Researcher: The target is a polysaccharide biosynthesis domain-containing protein from Glomeromycetes.

Target sequence: MSLPSADELVQLPEIEKQWAVKATHHADIYFKLITSIDGKTLHLTPIDDEIYEDFKKSFPDFAVDVINEDVMKSDEGKISWREWIMKYEKKVNDYNFGTLLRKNASSDYTEENTILVTRMQFFAIEIARNKQGLNSYLVQKK

Starting minibinder: MKLIELLYYILGQVAEYIWFGEDNDEELAKEFKKKYFKLIKKYKDMSEEEFKEMLKELLRLFREMVKSSKRQ

A model of the two together, with the target as the first chain:
């Protein structure tokens, strides 16, 4: 697929701006949602329970409260995450899309506290955070 | 492909670059994420010209990442 050049973006019609606004709004929606609704009650996919049990089995020592990026980027980490993600290629719509994830579940949605991850990494971590109650404090926060 | 899906696809390709790339340029990835985060936080207050410039820069950074992964 060929993507627009930088010069082509300068000439984009108003409709192209509207799609970019909607895309950025969607990333913002998840964080607003977990500040409004207790994460323990949320379903992020039709198969959250399957994903969570598989994640715990596949990554039993993976801490979801503060993400260790070096572990994920290690040679072993890359292999493990690639194999795990590929299990969901046909089970999760758009499994290979990207989104932002908070690095430390106890800190705010800030530039310093966000990382760009694949959709499956996001689901693995955020489903676990929600089920374990790590996001529940956000409902009390202004 | 819908425009929203195109952006999510680009974000997915950048995530692939970050987490699975060999000899990737970490500064390019940091700069992309920084600018995308600014877009999320500021789009409602941006002028049309500022918004277009931000998208243009995100695409430039993405194309640089594609080039670095092919020509390392």
């Amino acid at each position: 697929m060929s993507l627009p050049s930088a010069d082509e973006l300068v000439q984009l019609p108003e409709i192209e701006k509207q799609w970019a606004v909607k895309a950025t709004h969607h990333a913002d929606i998840y964080f607003k949602l977990i500040t409004s609704i207790d994460g323990k009650t949320l379903h992020l996919t039709p198969i959250d329970d399957e994903i969570y049990e598989d994640f715990k089995k596949s990554f039993p020592d993976f801490a979801v409260d503060v993400i260790n990026e070096d572990v994920m980027k290690s040679d072993e980490g890359k292999i493990s995450w690639r194999e795990w993600i590929m299990k969901y290629e046909k089970k999760v719509n758009d499994y290979n899309f990207g989104t932002l994830l908070r690095k430390n579940a106890s800190s705010d949605y800030t530039e310093e506290n966000t990382i760009l991850v694949t959709r499956m990494q996001f689901f693995a971590i955020e489903i676990a955070r929600n089920k374990q109650g790590l996001n529940s404090y956000l409902v009390q926060k202004k | 492909m819908k425009l929203i899906e195109l952006l999510y696809y680009i974000l997915g390709q950048v995530a692939e670059y970050i987490w699975f790339g060999e000899d990737n340029d970490e500064e390019l990835a940091k700069e992309f994420k920084k600018k995308y985060f600014k877009l999320i936080k500021k789009y409602k207050d941006m002028s049309e010209e500022e918004f277009k410039e931000m998208l243009k820069e995100l695409l430039r950074l993405f194309r640089e990442m594609v080039k670095s992964s092919k020509r390392q």

Modeller: All structures and outcomes discussed here are computed predictions, plausible but unconfirmed by measurement.

Researcher: What happens on changing arginine 63 to isoleucine, in the binder's third helix?

Modeller: Predicted binding is much weaker. Arg63 hydrogen-bonds to the backbone of target Leu3 and Pro4, which an isoleucine side chain cannot do, and Ile63 finds no lasting contact. Binder Leu6 also loses target Leu3. The starting design remains the baseline.

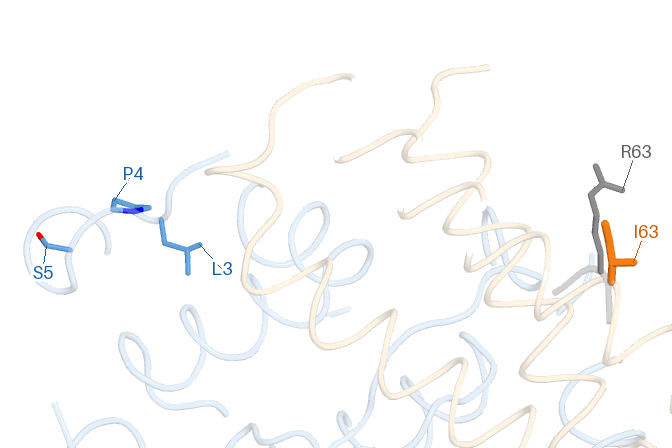
Arginine 63 to isoleucine, with the old side chain in gray, the new one in orange, and target Leu3, Pro4 and Ser5 in blue. Throughout, dashed lines are the polar contacts of just the one model drawn; the text follows the consensus of the predictions, so the two can differ.

Researcher: What about tyrosine 8 to glutamate with glycine 12 to asparagine, both in the first helix?

Modeller: This design ranks higher and becomes the baseline. Position 8 gives up hydrogen bonds to target His26 and Gly98, along with its ring packing. Asn12, however, rests against target Phe97 and hydrogen-bonds to the Gly98 backbone, a region glycine only grazed. That new anchor may outweigh the loss, though neither substitution can be credited alone.

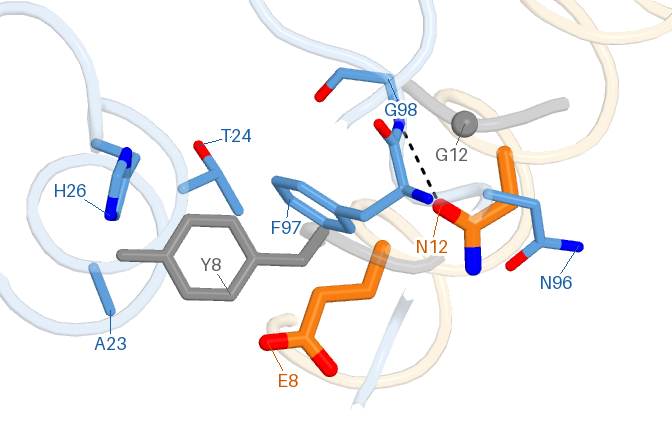
Tyrosine 8 to glutamate and glycine 12 to asparagine, with target Thr24, His26, Phe97 and Gly98.

Researcher: And alanine 15 to leucine in the first helix, with tyrosine 36 to arginine in the second?

Modeller: The pair is strongly disfavored by the calculation. The binder cannot be placed reliably, so there are no new contacts to interpret. In the baseline, Ala15 lies close to target Gly98 and Val117, while Tyr36 bonds to the backbone of target Thr24 and leans on Leu100. Either site could be disturbed.

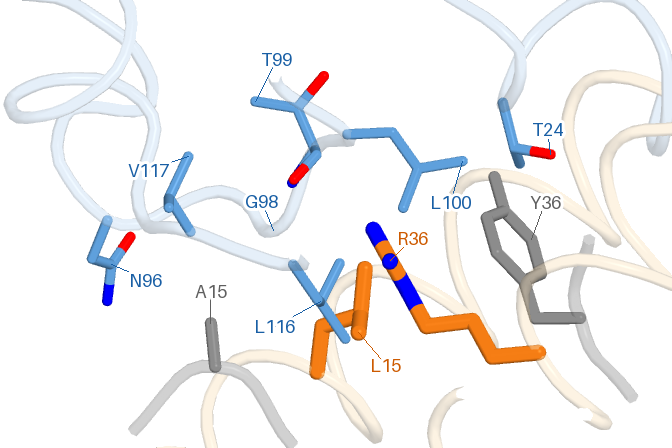
Alanine 15 to leucine and tyrosine 36 to arginine, overlaid on the earlier design's pose, with target Thr24, Gly98, Leu100 and Leu116.

Researcher: How does arginine 63 to isoleucine fare with the binder's Glu8 and Asn12 in place?

Modeller: It again ranks far lower. Here Arg63 lies against target Leu3, whereas isoleucine has no consistent partner. Binder Glu16 gains a hydrogen bond to target Asn96, but Asn12 loses its bond to target Gly98. A short, branched side chain seems ill suited to reaching the target's N-terminal segment.

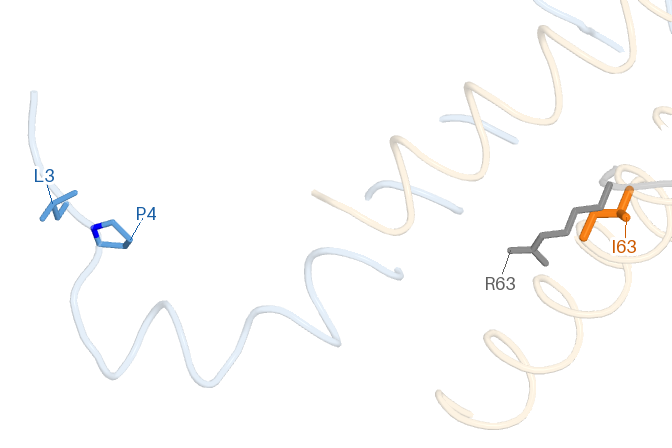
Arginine 63 to isoleucine, beside target Leu3 and Pro4.

Researcher: What does asparagine 12 to tyrosine do in the first helix?

Modeller: The modelled interface deteriorates. Tyrosine contacts target Asn96, Phe97 and Thr118, and binder Glu16 gains a salt bridge to target Arg82. Yet the hydrogen bond to the target's Gly98 backbone disappears, as does one from binder Ile18 to target Lys78. A compact amide that pairs with backbone appears more useful here than extra packing.

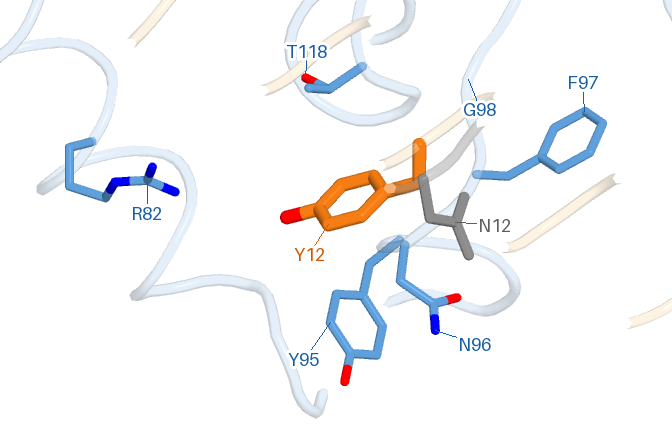
Asparagine 12 to tyrosine, with target Asn96, Phe97, Gly98 and Thr118.

Researcher: Consider phenylalanine 20 to leucine, ending the first helix, with leucine 39 to alanine in the second.

Modeller: Predicted binding is weaker. Leu20 keeps the ring's partners, target Arg82 and Ile85, and adds Met86, while Ala39 loses a glancing contact with target Val21. The bond from binder Ile18 to target Lys78 also goes. Both side chains shrink and may bury less nonpolar surface, but the contacts single out neither.

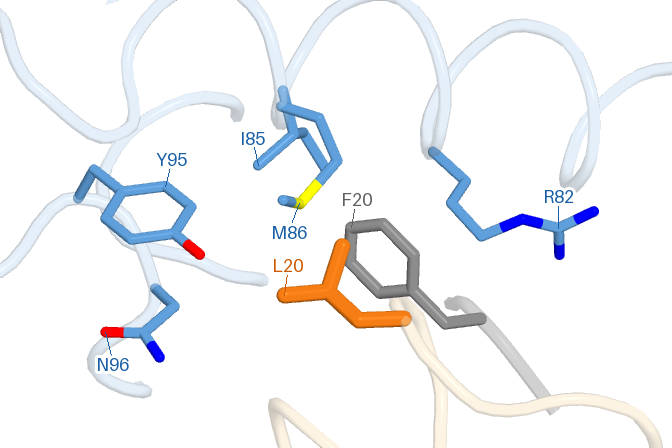
Phenylalanine 20 to leucine, with the old binder overlaid on the new pose, near target Arg82, Ile85 and Met86.

Researcher: What follows from phenylalanine 62 to aspartate, in the third helix?

Modeller: The design ranks lower. Phe62 sits against target Leu3, which aspartate hardly reaches. A small, charged group is probably a poor cover for that hydrophobic side chain.

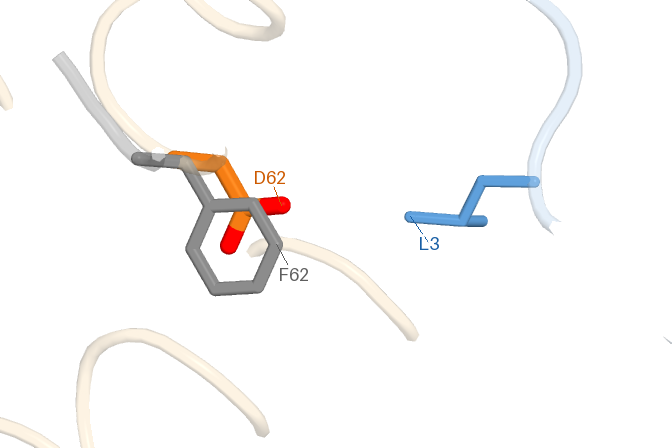
Phenylalanine 62 to aspartate, beside target Leu3.

Researcher: How about leucine 3 to alanine with glutamate 8 to aspartate, in the binder's first helix?

Modeller: These are disfavored by the calculation. Binder Leu3 nestles among target Leu12, Lys17 and Ala20, while alanine merely brushes target Glu16. Asp8 loses glutamate's faint contact with target Thr24. The missing leucine packing is a plausible cause, although the two effects are not separated.

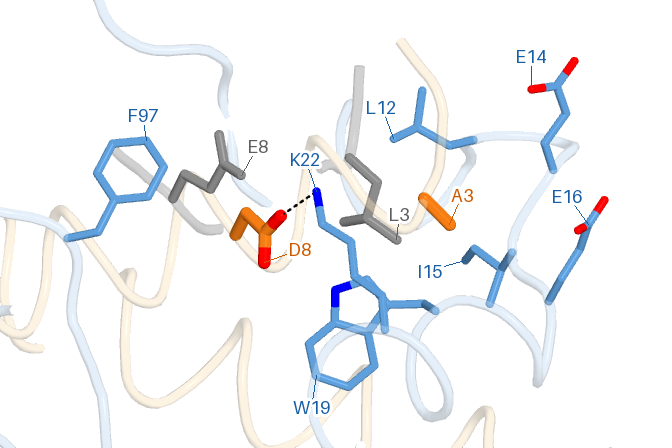
Leucine 3 to alanine and glutamate 8 to aspartate, with target Leu12, Glu16, Trp19 and Phe97.

Researcher: And lysine 34 to arginine, in the second helix?

Modeller: Predicted binding is stronger. Lysine rests against target Glu111, and arginine keeps that contact while adding a salt bridge. The charge is unchanged, so the gain probably reflects the reach and hydrogen-bonding geometry of the guanidinium group. Arg34 joins Glu8 and Asn12 in the baseline.

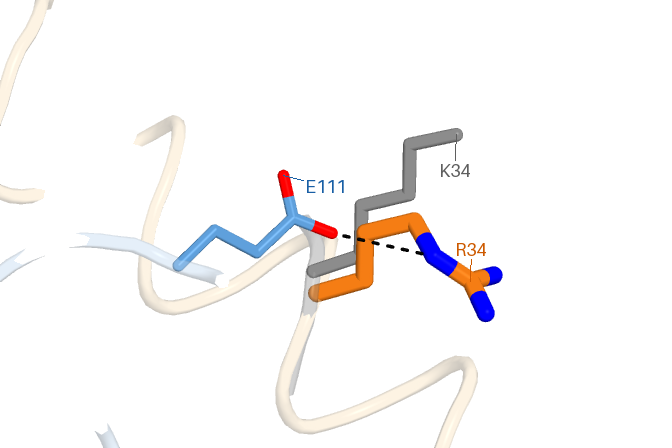
Lysine 34 to arginine, beside target Glu111.

Researcher: In the same helix, what about tyrosine 36 to phenylalanine with isoleucine 40 to valine?

Modeller: The modelled interface deteriorates sharply. Phe36 still meets target Leu100 and adds Ala23, but it lacks the hydroxyl and loses tyrosine's hydrogen bonds to target Thr24. Position 40 moves from target His25 to Thr24 and Leu100. The lost polar anchor may well matter, though valine could share responsibility.

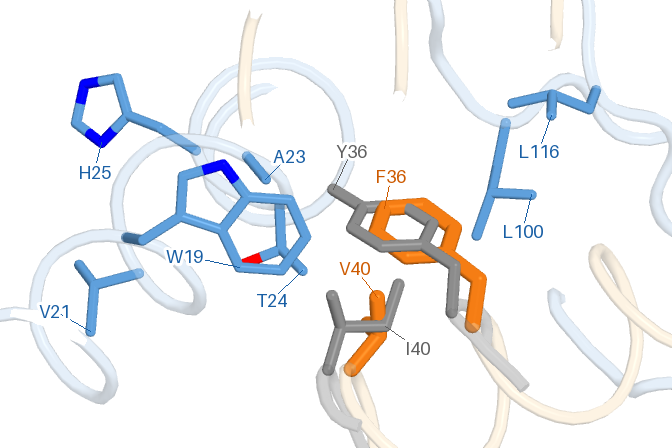
Tyrosine 36 to phenylalanine and isoleucine 40 to valine, with target Ala23, Thr24, His25 and Leu100.

Researcher: What does alanine 15 to leucine do by itself?

Modeller: It ranks far below the baseline. Alanine only skims the target, whereas leucine presses against its Thr99, Leu116, Val117 and Thr118. Meanwhile binder Asn12 loses target Phe97 and Gly98, and binder Val14 loses target Leu116. The added bulk seems to pry its neighbors away, which may also have affected the earlier design containing Leu15.

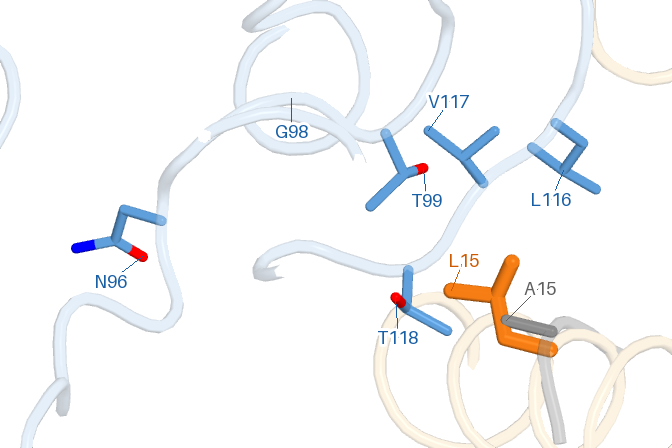
Alanine 15 to leucine, with target Thr99, Leu116, Val117 and Thr118.

Researcher: Take tyrosine 9 to aspartate in the first helix, with arginine 63 to glutamate in the third.

Modeller: The calculation disfavors this design. Tyr9 lies against target Met1, which aspartate scarcely reaches. Glu63 hydrogen-bonds to the backbone of target Ala6, replacing arginine's light contact with target Leu3 and Pro4 in this baseline. Binder Leu3 also loses its packing. The new bond apparently does not make up for these losses.

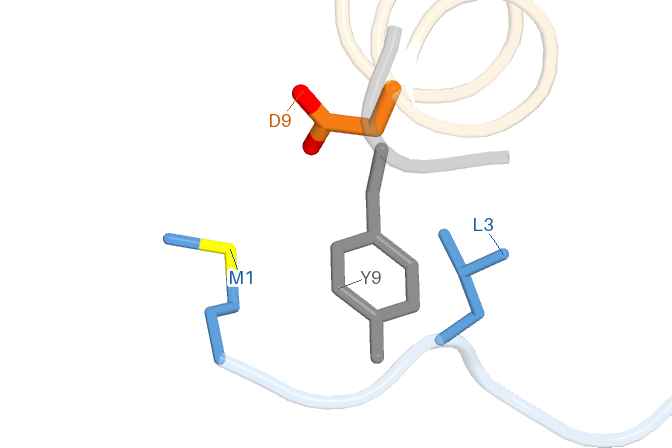
Tyrosine 9 to aspartate, beside target Met1 and Leu3.

Researcher: What of phenylalanine 20 to tyrosine together with arginine 63 to leucine?

Modeller: Predicted binding is far weaker. Tyr20 retains target Arg82 but loses Ile85 and Met86, perhaps because its hydroxyl suits that nonpolar patch poorly. Leu63, like isoleucine before it, makes no sustained contact. Either substitution, or both, could account for the drop.

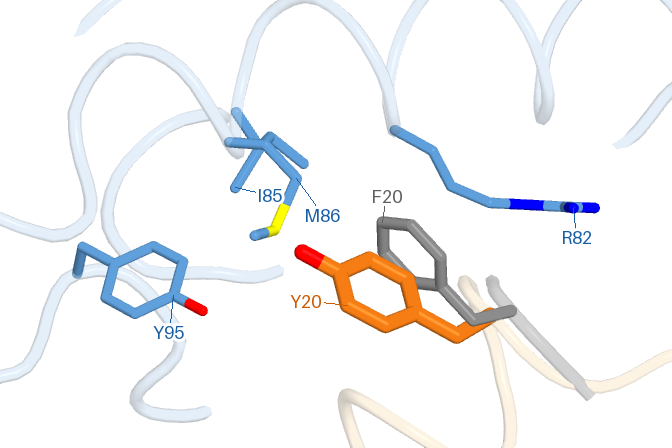
Phenylalanine 20 to tyrosine, with the old binder overlaid on the new pose, near target Arg82, Ile85 and Met86.

Researcher: And leucine 7 to isoleucine with tryptophan 19 to phenylalanine, both in the first helix?

Modeller: This design ranks much lower, and the binder shifts on the target. Leu7 fits against target Ala20, Val21 and Thr24, while isoleucine just grazes Ala23. Phe19 keeps target Met72, Lys73 and Val117 but loses Lys78, Thr118 and Gln121. Without the indole NH, it also cannot replace tryptophan's bond to the target's Leu116 backbone. Fit probably suffers at both sites.

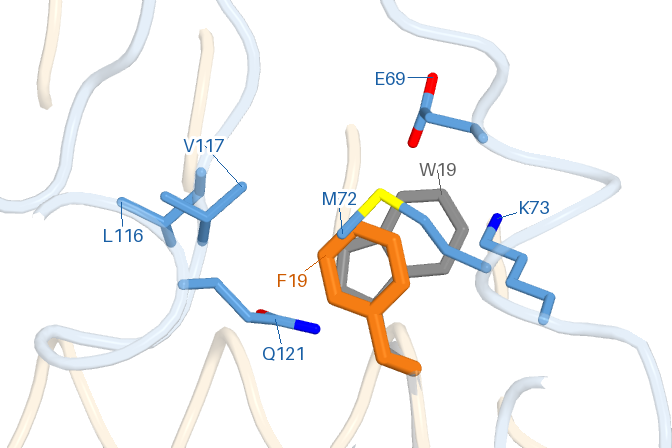
Tryptophan 19 to phenylalanine, with the old binder overlaid on the new pose, near target Met72, Lys73, Leu116 and Val117.

Researcher: What happens with aspartate 23 to asparagine, in the loop after the first helix, and lysine 38 to arginine, in the second helix?

Modeller: The ranking is essentially unchanged, so the baseline stays. Position 23 has no regular target contact in either form. Arg38 forms a salt bridge to target Glu111 that lysine lacked, but it may add little because binder Arg34 already pairs with that glutamate.

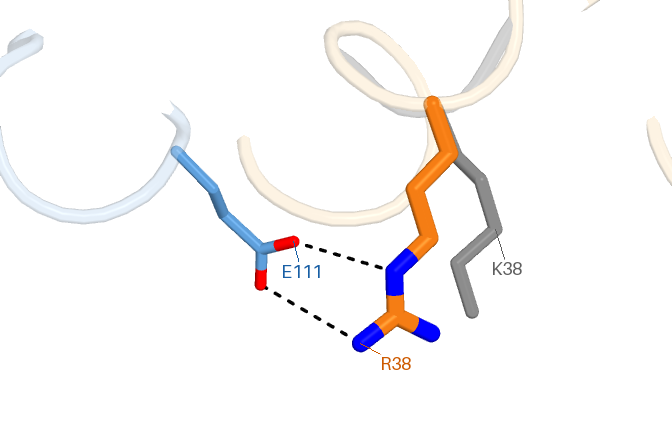
Lysine 38 to arginine, beside target Glu111.

Researcher: How does glutamate 16 to glutamine fare, in the binder's first helix?

Modeller: The modelled interface deteriorates. Glutamine settles against target Asn96, which glutamate only brushed, but binder Leu3 loses target Lys17 and Ala20, and binder Leu7 also loses that alanine. The local contacts do not explain this result.

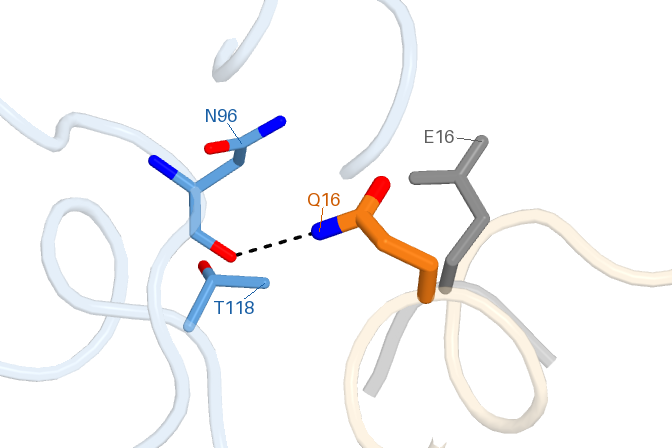
Glutamate 16 to glutamine, with target Asn96 and Thr118.

Researcher: Which design ranks highest overall?

Modeller: The one combining tyrosine 8 to glutamate, glycine 12 to asparagine and lysine 34 to arginine. It ranks above the start, and its interface is predicted with confidence.

Its sequence: MKLIELLEYILNQVAEYIWFGEDNDEELAKEFKRKYFKLIKKYKDMSEEEFKEMLKELLRLFREMVKSSKRQ

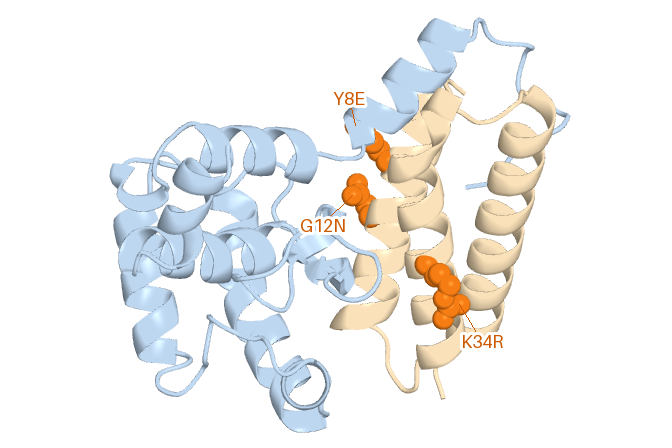
The final complex, with the target in pale blue, the binder in pale orange, and side chains that differ from the start as orange spheres.

Researcher: What does this target want from a binder?

Modeller: The predictions favor broad hydrophobic packing secured by well-placed polar groups. Single substitutions give the clearest guidance: Asn12 to bond with the target's Gly98 backbone, a small Ala15 beside it, and Arg34 to pair with target Glu111. Phe62 and the long, polar Arg63 suit the region around target Leu3. Glutamate is preferred to glutamine at binder position 16, for unclear reasons.

Paired substitutions suggest, less firmly, keeping binder Leu3 and Leu7 against the helix around target Ala20, and Phe20 against target Ile85 and Met86. They also point to aromatics that both pack and hydrogen-bond, with binder Trp19 reaching the target's Leu116 backbone and Tyr36 reaching target Thr24.

The calculation disfavors bulky side chains at binder positions 12 and 15, aspartate at 62 and branched hydrophobic residues at 63. An added contact is no assurance of stronger predicted binding, particularly when it displaces a backbone hydrogen bond or duplicates an existing salt bridge.